Interviewer: How does a binder grip a surface where oily rings, which tend to avoid water, lie beside charges that prefer it? That is the problem facing this nanobody against a bacterial nucleotidyl transferase domain-containing protein.

The target is: MIKLLVLAGGFGTRLRSVVSDVPKALAPVNGVPFLRFQIENWVNQGLTSFVFLLHHQAQLVIDFLKSEKQDLFRNCEVNWIVESSPMGTGGAIANAVSVMNISGNFMVTNADTWLGTGIQALAQAESPAMAVVGVEDVRRYGGVLFDSGHVVSRFVEKSGLAQPGWINAGLYHLDVTLFRAWNQEPFSLETKSLFAWGANGILKAEPIETDFIDIGIPDDYFRFCRWMESQRASIL

The starting binder is: QVQLQESGGGLVQAGGSLRLSCVASGRYANLPNMVWFRQAPGKERKFVAAIIFGLLYYAESVKGRFTISRDNAKNTVHLQMNSLKPEDTAVYYCHSSGLSPEKDYWGKGTQVTVSS

A model of the two together, with the target as the first chain:
């Protein structure tokens, strides 16, 4: 079974204006930690092996993971790695590949983006691959351009234009060969690896038609909370 | 595009059992929420049972007799209906709604008829 590496070590600087005192991945959605909905969704898509990559407030995340061991994770292998210093998203992945002796292919996800489906579809794409989702307004996410062969050609910087487009959904299909040359230094998956792979014509985009929430964006966080409320109300 | 299709309805004697299935099909058909409704002739559609982000809910009239479950490998939600009564006679629909208003999916329904 393919492993899912979960990037949960970042600060929640944008969300801090409305939620404080917890890691972004544990932001409450009507009293329930956001990460619970993530795990439920990942397990429902068939994943059973997880490695959580932690740094900021790692113990709070660990306590939560342990609390789900008999429920959501009852048939799952769950591990975590706590960084003593920030390594960046790319450094965290490269370190996990080494420490966990990962071989072959694996998946990586942001902890703060909920993507309704797409794991099986992305697992079929040639590594390196990135899930992309269509949104009505790319201004808050940044755009991704790709050709008819689904090869990423360009990342578009955020602009003042409200226009539809494809965005990075925060889910990736990667393999260990992409990290062989790692020099043990911190680096960003997003600003170094994805950019370099796009420039070299080897990064695939996997378009996924599904719901998407980035709780790093307060409007998205509130939209997810309202969705949960509406589902509960519909059955009363 | 996601499509929902119910199956497993039919004619059964009171006290009997049926197992309904709702299959989600289409590219990207994994849905976090699935609700069973039923509609008797001339009546309003009524809630029966639901899975909402992995949590299970039942209408009072079916608690203890019906069980909702999910088979993620087949994108299928089941409704096991035991101890059926003539009052359970209805068309049963599965429904899911997404984050966006346009992501509102209904099955075509399956008839359940419980004879005395």
């Amino acid at each position: 079974m393919i492993k899912l590496l979960v990037l949960a070590g970042g600060f929640g600087t944008r969300l801090r204006s409305v939620v404080s005192d917890v890691p972004k991945a544990l932001a409450p959605v009507n009293g329930v930690p956001f990460l619970r909905f993530q795990i439920e969704n990942w397990v429902n898509q068939g994943l059973t092996s997880f490695v959580f990559l932690l740094h900021h407030q790692a113990q709070l995340v660990i306590d939560f993971l342990k609390s789900e061991k008999q429920d959501l994770f009852r048939n799952c292998e769950v591990n975590w790695i706590v960084e003593s210093s920030p390594m960046g998203t790319g450094g965290a992945i490269a370190n996990a590949v080494s420490v966990m002796n990962i071989s072959g292919n694996f998946m990586v996800t942001n902890a703060d983006t909920w993507l309704g489906t797409g794991i099986q579809a992305l697992a079929q794409a040639e590594s390196p691959a990135m899930a992309v989702v269509g949104v009505e307004d790319v201004r808050r996410y940044g755009g991704v351009l790709f050709d008819s062969g689904h090869v990423v050609s360009r990342f578009v910087e955020k602009s003042g234009l409200a226009q539809p487009g494809w965005i990075n959904a925060g889910l990736y299909h990667l393999d260990v060969t992409l990290f062989r040359a790692w020099n043990q230094e911190p680096f960003s998956l997003e600003t170094k690896s994805l950019f370099a792979w796009g420039a070299n014509g080897i990064l695939k985009a996997e378009p996924i038609e599904t719901d998407f929430i980035d709780i790093g964006i307060p409007d998205d966080y509130f939209r997810f909370c309202r969705w949960m409320e509406s589902q509960r109300a519909s059955i009363l | 595009q996601v499509q929902l299709q119910e199956s497993g309805g039919g004619l059964v004697q009171a006290g009997g059992s049926l197992r309904l299935s709702c299959v989600a099909s289409g590219r990207y058909a994994n849905l976090p929420n699935m609700v069973w409704f039923r509609q008797a002739p001339g009546k309003e559609r009524k809630f029966v049972a639901a899975i909402i982000f992995g949590l299970l809910y039942y209408a009072e009239s079916v608690k203890g007799r019906f069980t909702i479950s999910r088979d993620n490998a087949k994108n299928t939600v089941h409704l096991q209906m035991n101890s059926l009564k003539p009052e359970d006679t209805a068309v049963y629909y599965c429904h899911s709604s997404g984050l966006s208003p346009e992501k509102d999916y209904w099955g075509k329904g399956t008839q359940v008829t419980v004879s005395s």

Designer: Every structure and binding effect here is computed, not measured. Numbering runs sequentially along each chain, without an antibody scheme.

Interviewer: The first step puts arginine in place of binder Pro32, in CDR1, and leucine in place of Phe53, in CDR2. Both originals touch target Trp114 and Trp227, and Phe53 also meets target Phe37, Phe224 and Met228. Does the variant bind more tightly?

Designer: No, predicted binding is far weaker. Arg32 loses target Trp227, and Leu53 loses target Trp114 and Met228, suggesting a poorly filled hydrophobic patch.

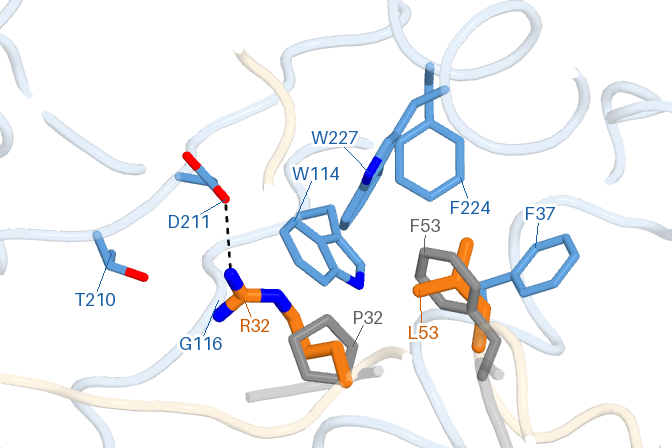
Arg32 and Leu53 near target Trp114 and Trp227, with old side chains gray, new ones orange and target residues blue. These views use one predicted model apiece and draw its polar contacts as dashes; a bond that most other predictions lack is treated as absent in the text.

Interviewer: Binder Gly54 and Leu55 graze target Glu40 and Arg36, respectively. With asparagine and glutamine in their places, how well does it bind?

Designer: Less well, by prediction. Asn54 leans on target Glu40 and Gln55 finds no lasting partner. Binder Phe53 slips off target Phe224, a possible cost.

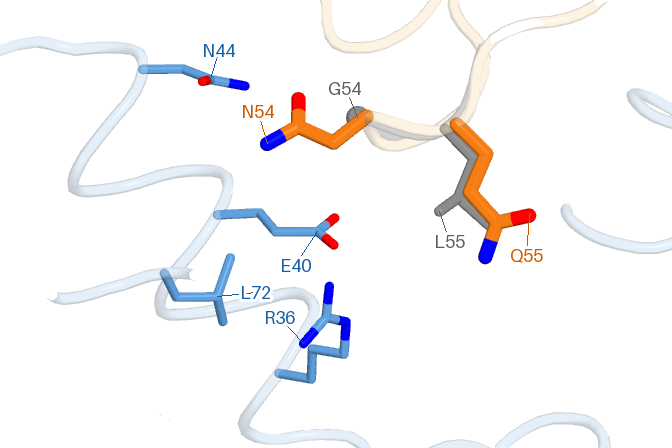
Asn54 and Gln55 near target Arg36 and Glu40.

Interviewer: In CDR3, Ser97 hydrogen-bonds to target Gln231, and Gly98's backbone to target Trp227. True or false: aspartate in place of each costs binding.

Designer: True, a large loss is predicted. The binder cannot be placed reliably, so a penalty for burying charge is only a guess.

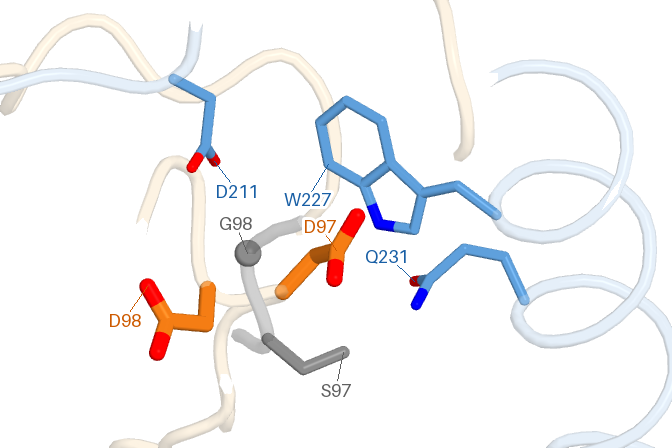
Asp97 and Asp98, laid onto the earlier pose, near target Trp227 and Gln231.

Interviewer: Take phenylalanine in place of binder Val35, which touches target Ile235, and arginine in place of Phe53, amid the target's aromatics. Does that favour binding or disfavour it?

Designer: It strongly disfavours predicted binding. The arrangement is uncertain, though charge plausibly suits that oily patch badly.

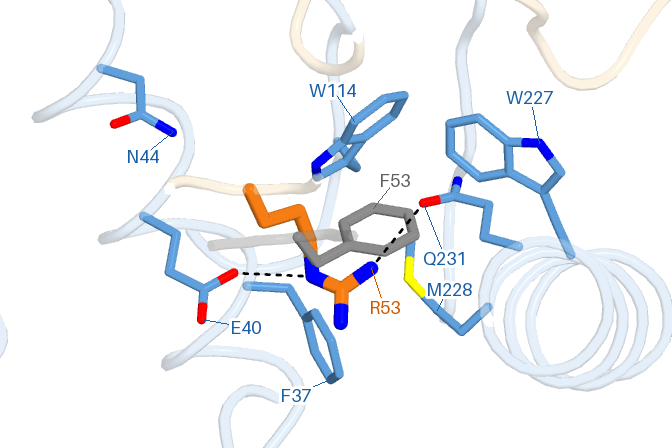
Arg53 with target Phe37, Trp114 and Trp227.

Interviewer: Binder Ile52 touches target Gln231 and Ile235, while Tyr57 meets target Ile235 and hydrogen-bonds to Arg232. With valine in place of Ile52 and glutamate in place of Tyr57, is binding tighter?

Designer: No, it is computed to be looser. Glu57 forms a salt bridge with target Arg232, but the shorter Val52 hardly reaches its neighbours, which may outweigh that.

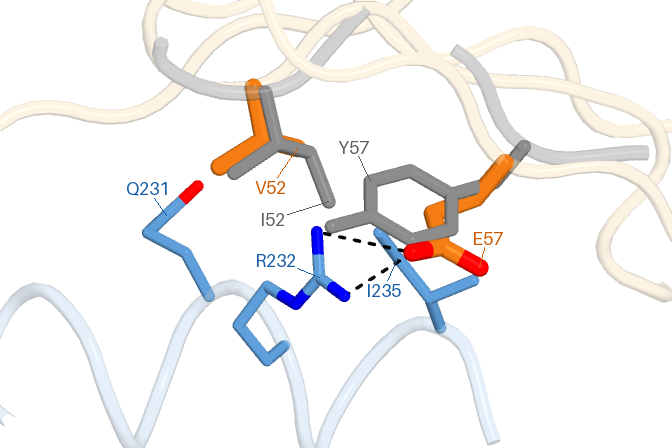
Val52 and Glu57 near target Gln231, Arg232 and Ile235.

Interviewer: Now glutamate in place of Tyr57 comes with isoleucine for Leu99 and phenylalanine for Lys103, both in CDR3. Leu99 touches target Asp211, Ile213, Arg223 and Trp227, and Lys103 salt-bridges that aspartate. What's the verdict?

Designer: Favourable: predicted binding improves, and this replaces the start as the running best. Ile99 keeps the backbone bond to target Asp211, and Phe103 lies across target Glu209, Thr210 and Asp211. Broad packing may beat an exposed salt bridge, but no substitution earns sole credit.

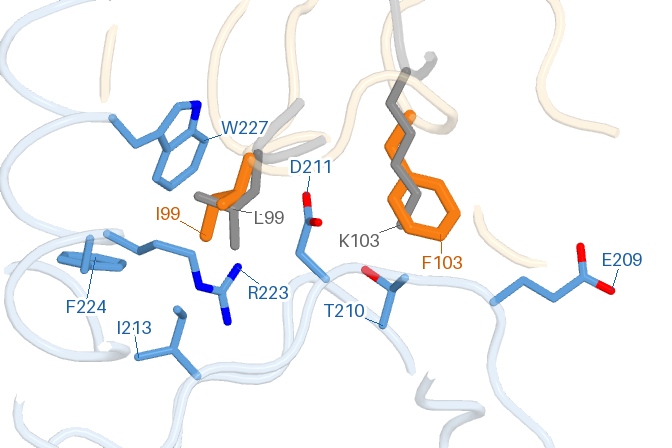
Ile99 and Phe103 near target Glu209, Asp211 and Trp227.

Interviewer: Next come asparagine in place of Pro32, against the target's tryptophans, and phenylalanine in place of Ile52, against target Gln231 and Ile235. Does this bind more tightly than the running best?

Designer: No, predicted binding is essentially unchanged, and neither is kept. Asn32 hydrogen-bonds to target Asn41 and Asn44, while Phe52 meets target Met228 and Gln231, apparently an even trade.

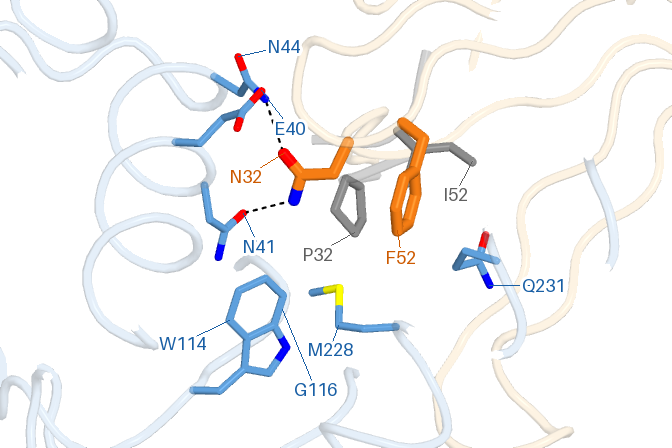
Asn32 and Phe52 near target Asn41, Asn44 and Met228.

Interviewer: Pair asparagine in place of Pro32 with leucine in place of Ser97, which hydrogen-bonds to target Trp227 and Gln231. How well does that bind?

Designer: Probably better, the predictions say, and both are carried forward. Asn32 touches target Trp114 and bonds to the backbone of target Gly116. Leu97 rests against target Trp227 and Gln231, perhaps burying more nonpolar surface.

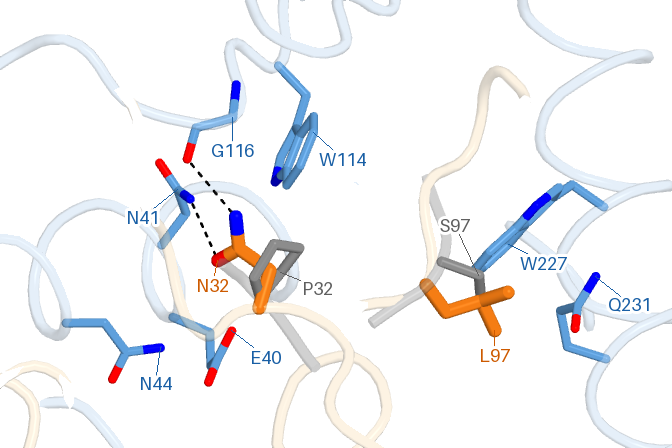
Asn32 and Leu97 near target Trp114, Gly116 and Trp227.

Interviewer: In CDR1, Arg27 salt-bridges target Glu206, while binder Gly98 bonds to target Trp227. True or false: serine in place of Arg27 with proline in place of Gly98 costs binding.

Designer: True, much predicted binding is lost, along with both interactions. Serine has no charge and proline no backbone NH, which likely explains it.

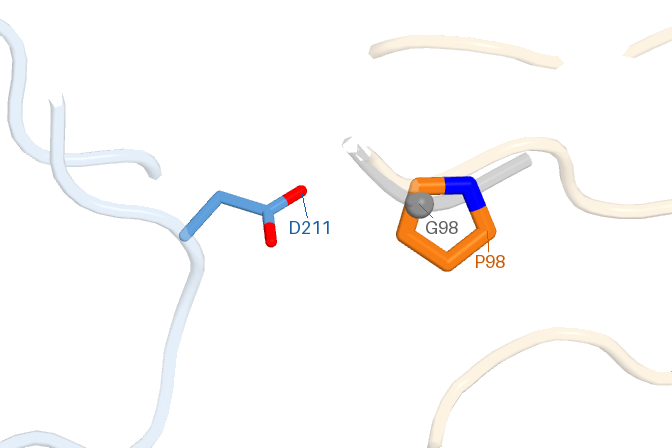
Pro98 beside target Asp211.

Interviewer: Consider histidine in place of binder Leu97 and tyrosine in place of Ile99. Both originals touch target Trp227, and Ile99 also reaches target Trp114, Asp211, Ile213 and Phe224. Is binding favoured or disfavoured?

Designer: Heavily disfavoured, as modelled. His97 leaves target Trp227, and Tyr99 loses target Trp114, Ile213 and Phe224. These polar rings seem to fit worse than branched aliphatic chains.

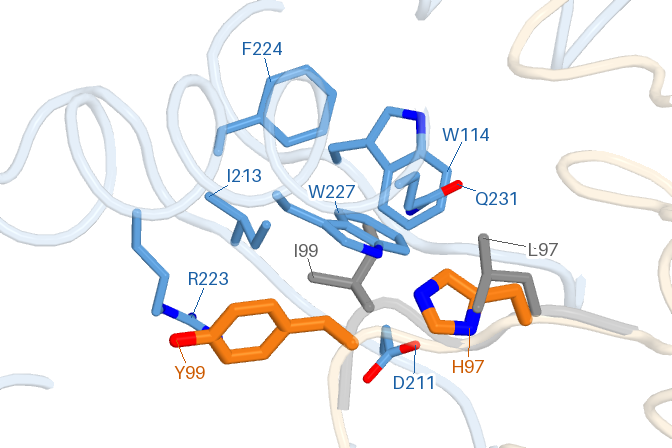
His97 and Tyr99 near target Ile213, Phe224 and Trp227.

Interviewer: Binder Ile52 touches target Ile235, and Gly54's backbone bonds to target Glu40. With lysine in place of Ile52 and serine in place of Gly54, is binding tighter?

Designer: Yes, it is predicted to be tighter, giving a new running best. Lys52 bonds to the target backbone at Trp227 and Glu229, and Ser54 adds a side-chain bond to target Glu40. Both plausibly supply donors to available oxygens.

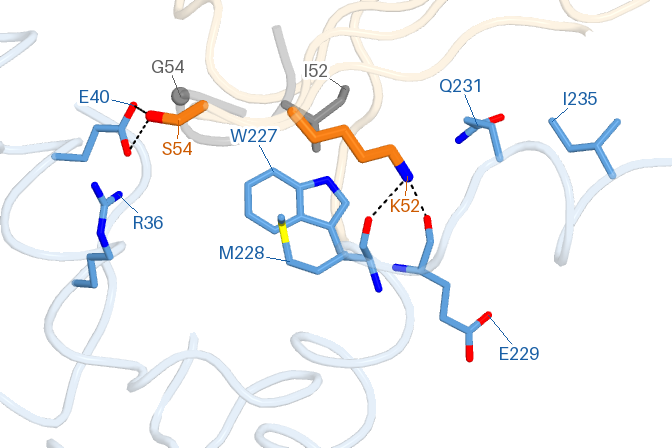
Lys52 and Ser54 near target Glu40, Trp227 and Glu229.

Interviewer: Binder Asn30 brushes target Gly116, Thr117 and Thr210, and Ser100 hydrogen-bonds to target Asp211 and Arg223. What's the verdict on phenylalanine in place of Asn30 and asparagine in place of Ser100?

Designer: Unfavourable, with far weaker predicted binding. Phe30 gains packing against target Asn44, Gln45 and Thr117, but Asn100 keeps only the backbone bond to target Asp211. The lost hydroxyl may matter more.

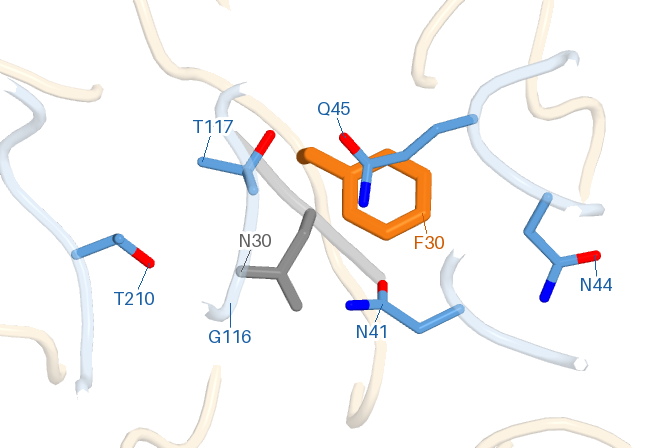
Phe30 near target Asn44, Gln45 and Thr117.

Interviewer: Binder Asn32, Asn33 and Tyr58 hydrogen-bond to target Asn41, Trp227 and Arg232, respectively. True or false: lysine, serine and phenylalanine in their places cost binding.

Designer: True, computed binding falls sharply. Lys32 and Ser33 still touch target Trp227, but all three bonds vanish, a likely cause.

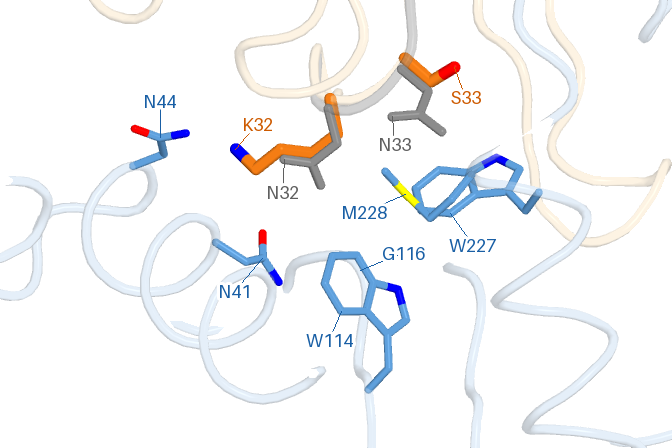
Lys32 and Ser33 near target Asn41 and Trp227.

Interviewer: Binder Tyr28 lies on target Thr117, Ile208 and Glu209, and Lys52 holds the target backbone. Does lysine in place of Tyr28, with arginine in place of Lys52, favour binding?

Designer: It disfavours it, by prediction. Lys28 salt-bridges target Glu209 but gives up the ring's other contacts, while Arg52 shifts to target Met228 and Ser230. The new charge pair apparently cannot compensate.

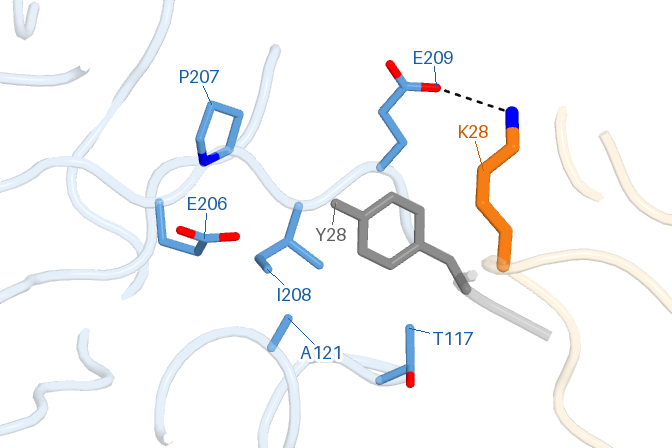
Lys28 near target Thr117, Ile208 and Glu209.

Interviewer: Take aspartate in place of Asn32, which meets target Asn41 and Trp227, and glycine in place of Glu57, now bonded to target Ser230 and Gln231. Does that bind more tightly?

Designer: No, less tightly, as computed. Asp32 bonds to target Asn41 and Asn44 but leaves the tryptophan, and Gly57 holds nothing steadily. Either loss could be responsible.

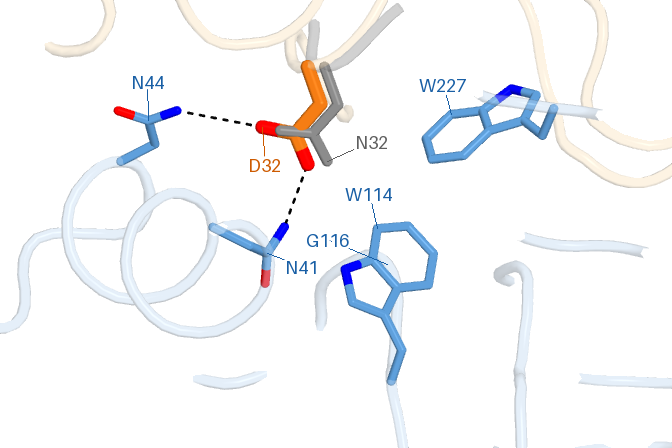
Asp32 near target Asn41, Asn44 and Trp227.

Interviewer: Binder Leu55 skims target Met228, Leu97 touches target Trp227, and Phe103 covers target Glu209 through Asp211. With isoleucine, phenylalanine and tyrosine in their respective places, how well does it bind?

Designer: Less well, the predictions suggest. Ile55 has no steady partner, yet Phe97 adds target Arg232 and Tyr103 bonds to target Thr210. Those contacts don't explain the decline, though binder Lys52 and Glu57 each lose a bond.

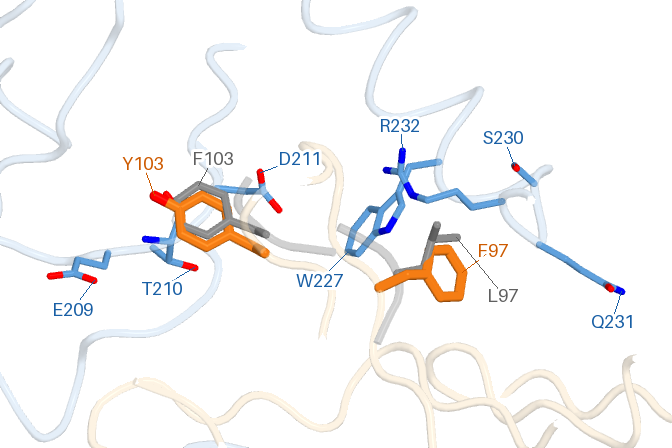
Phe97 and Tyr103 near target Thr210, Trp227 and Arg232.

Interviewer: Which design is best overall?

Designer: The one carrying Asn32, Lys52, Ser54, Glu57, Leu97, Ile99 and Phe103. It is predicted to bind far better than the start, with a confidently modelled interface.

Its sequence is: QVQLQESGGGLVQAGGSLRLSCVASGRYANLNNMVWFRQAPGKERKFVAAIKFSLLEYAESVKGRFTISRDNAKNTVHLQMNSLKPEDTAVYYCHSLGISPEFDYWGKGTQVTVSS

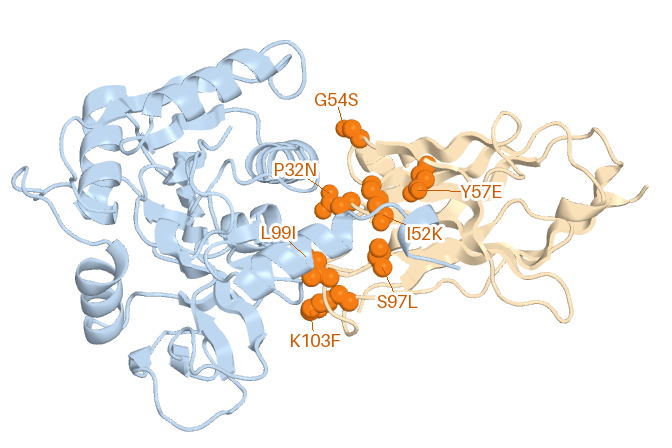
The final complex, with the target pale blue, the binder pale orange and changed side chains as orange spheres.

Interviewer: So what does this target want?

Designer: The predictions favour a hydrophobic centre, with binder Phe53 among the target's aromatics and branched aliphatic chains at binder positions 97 and 99 against target Trp227. They favour rings at binder positions 28 and 103, along the target loop around Glu209. Around these sit the binder's polar partners: Arg27 for a salt bridge, and Asn32, Asn33, Lys52, Ser54, Glu57 and Ser100 for hydrogen bonds.

They discourage replacing binder Phe53 with leucine or arginine, Gly98 with aspartate or proline, or Leu97 and Ile99 with rings, and they discourage stripping those polar contacts. Because the substitutions come in groups, each single-position preference remains an inference.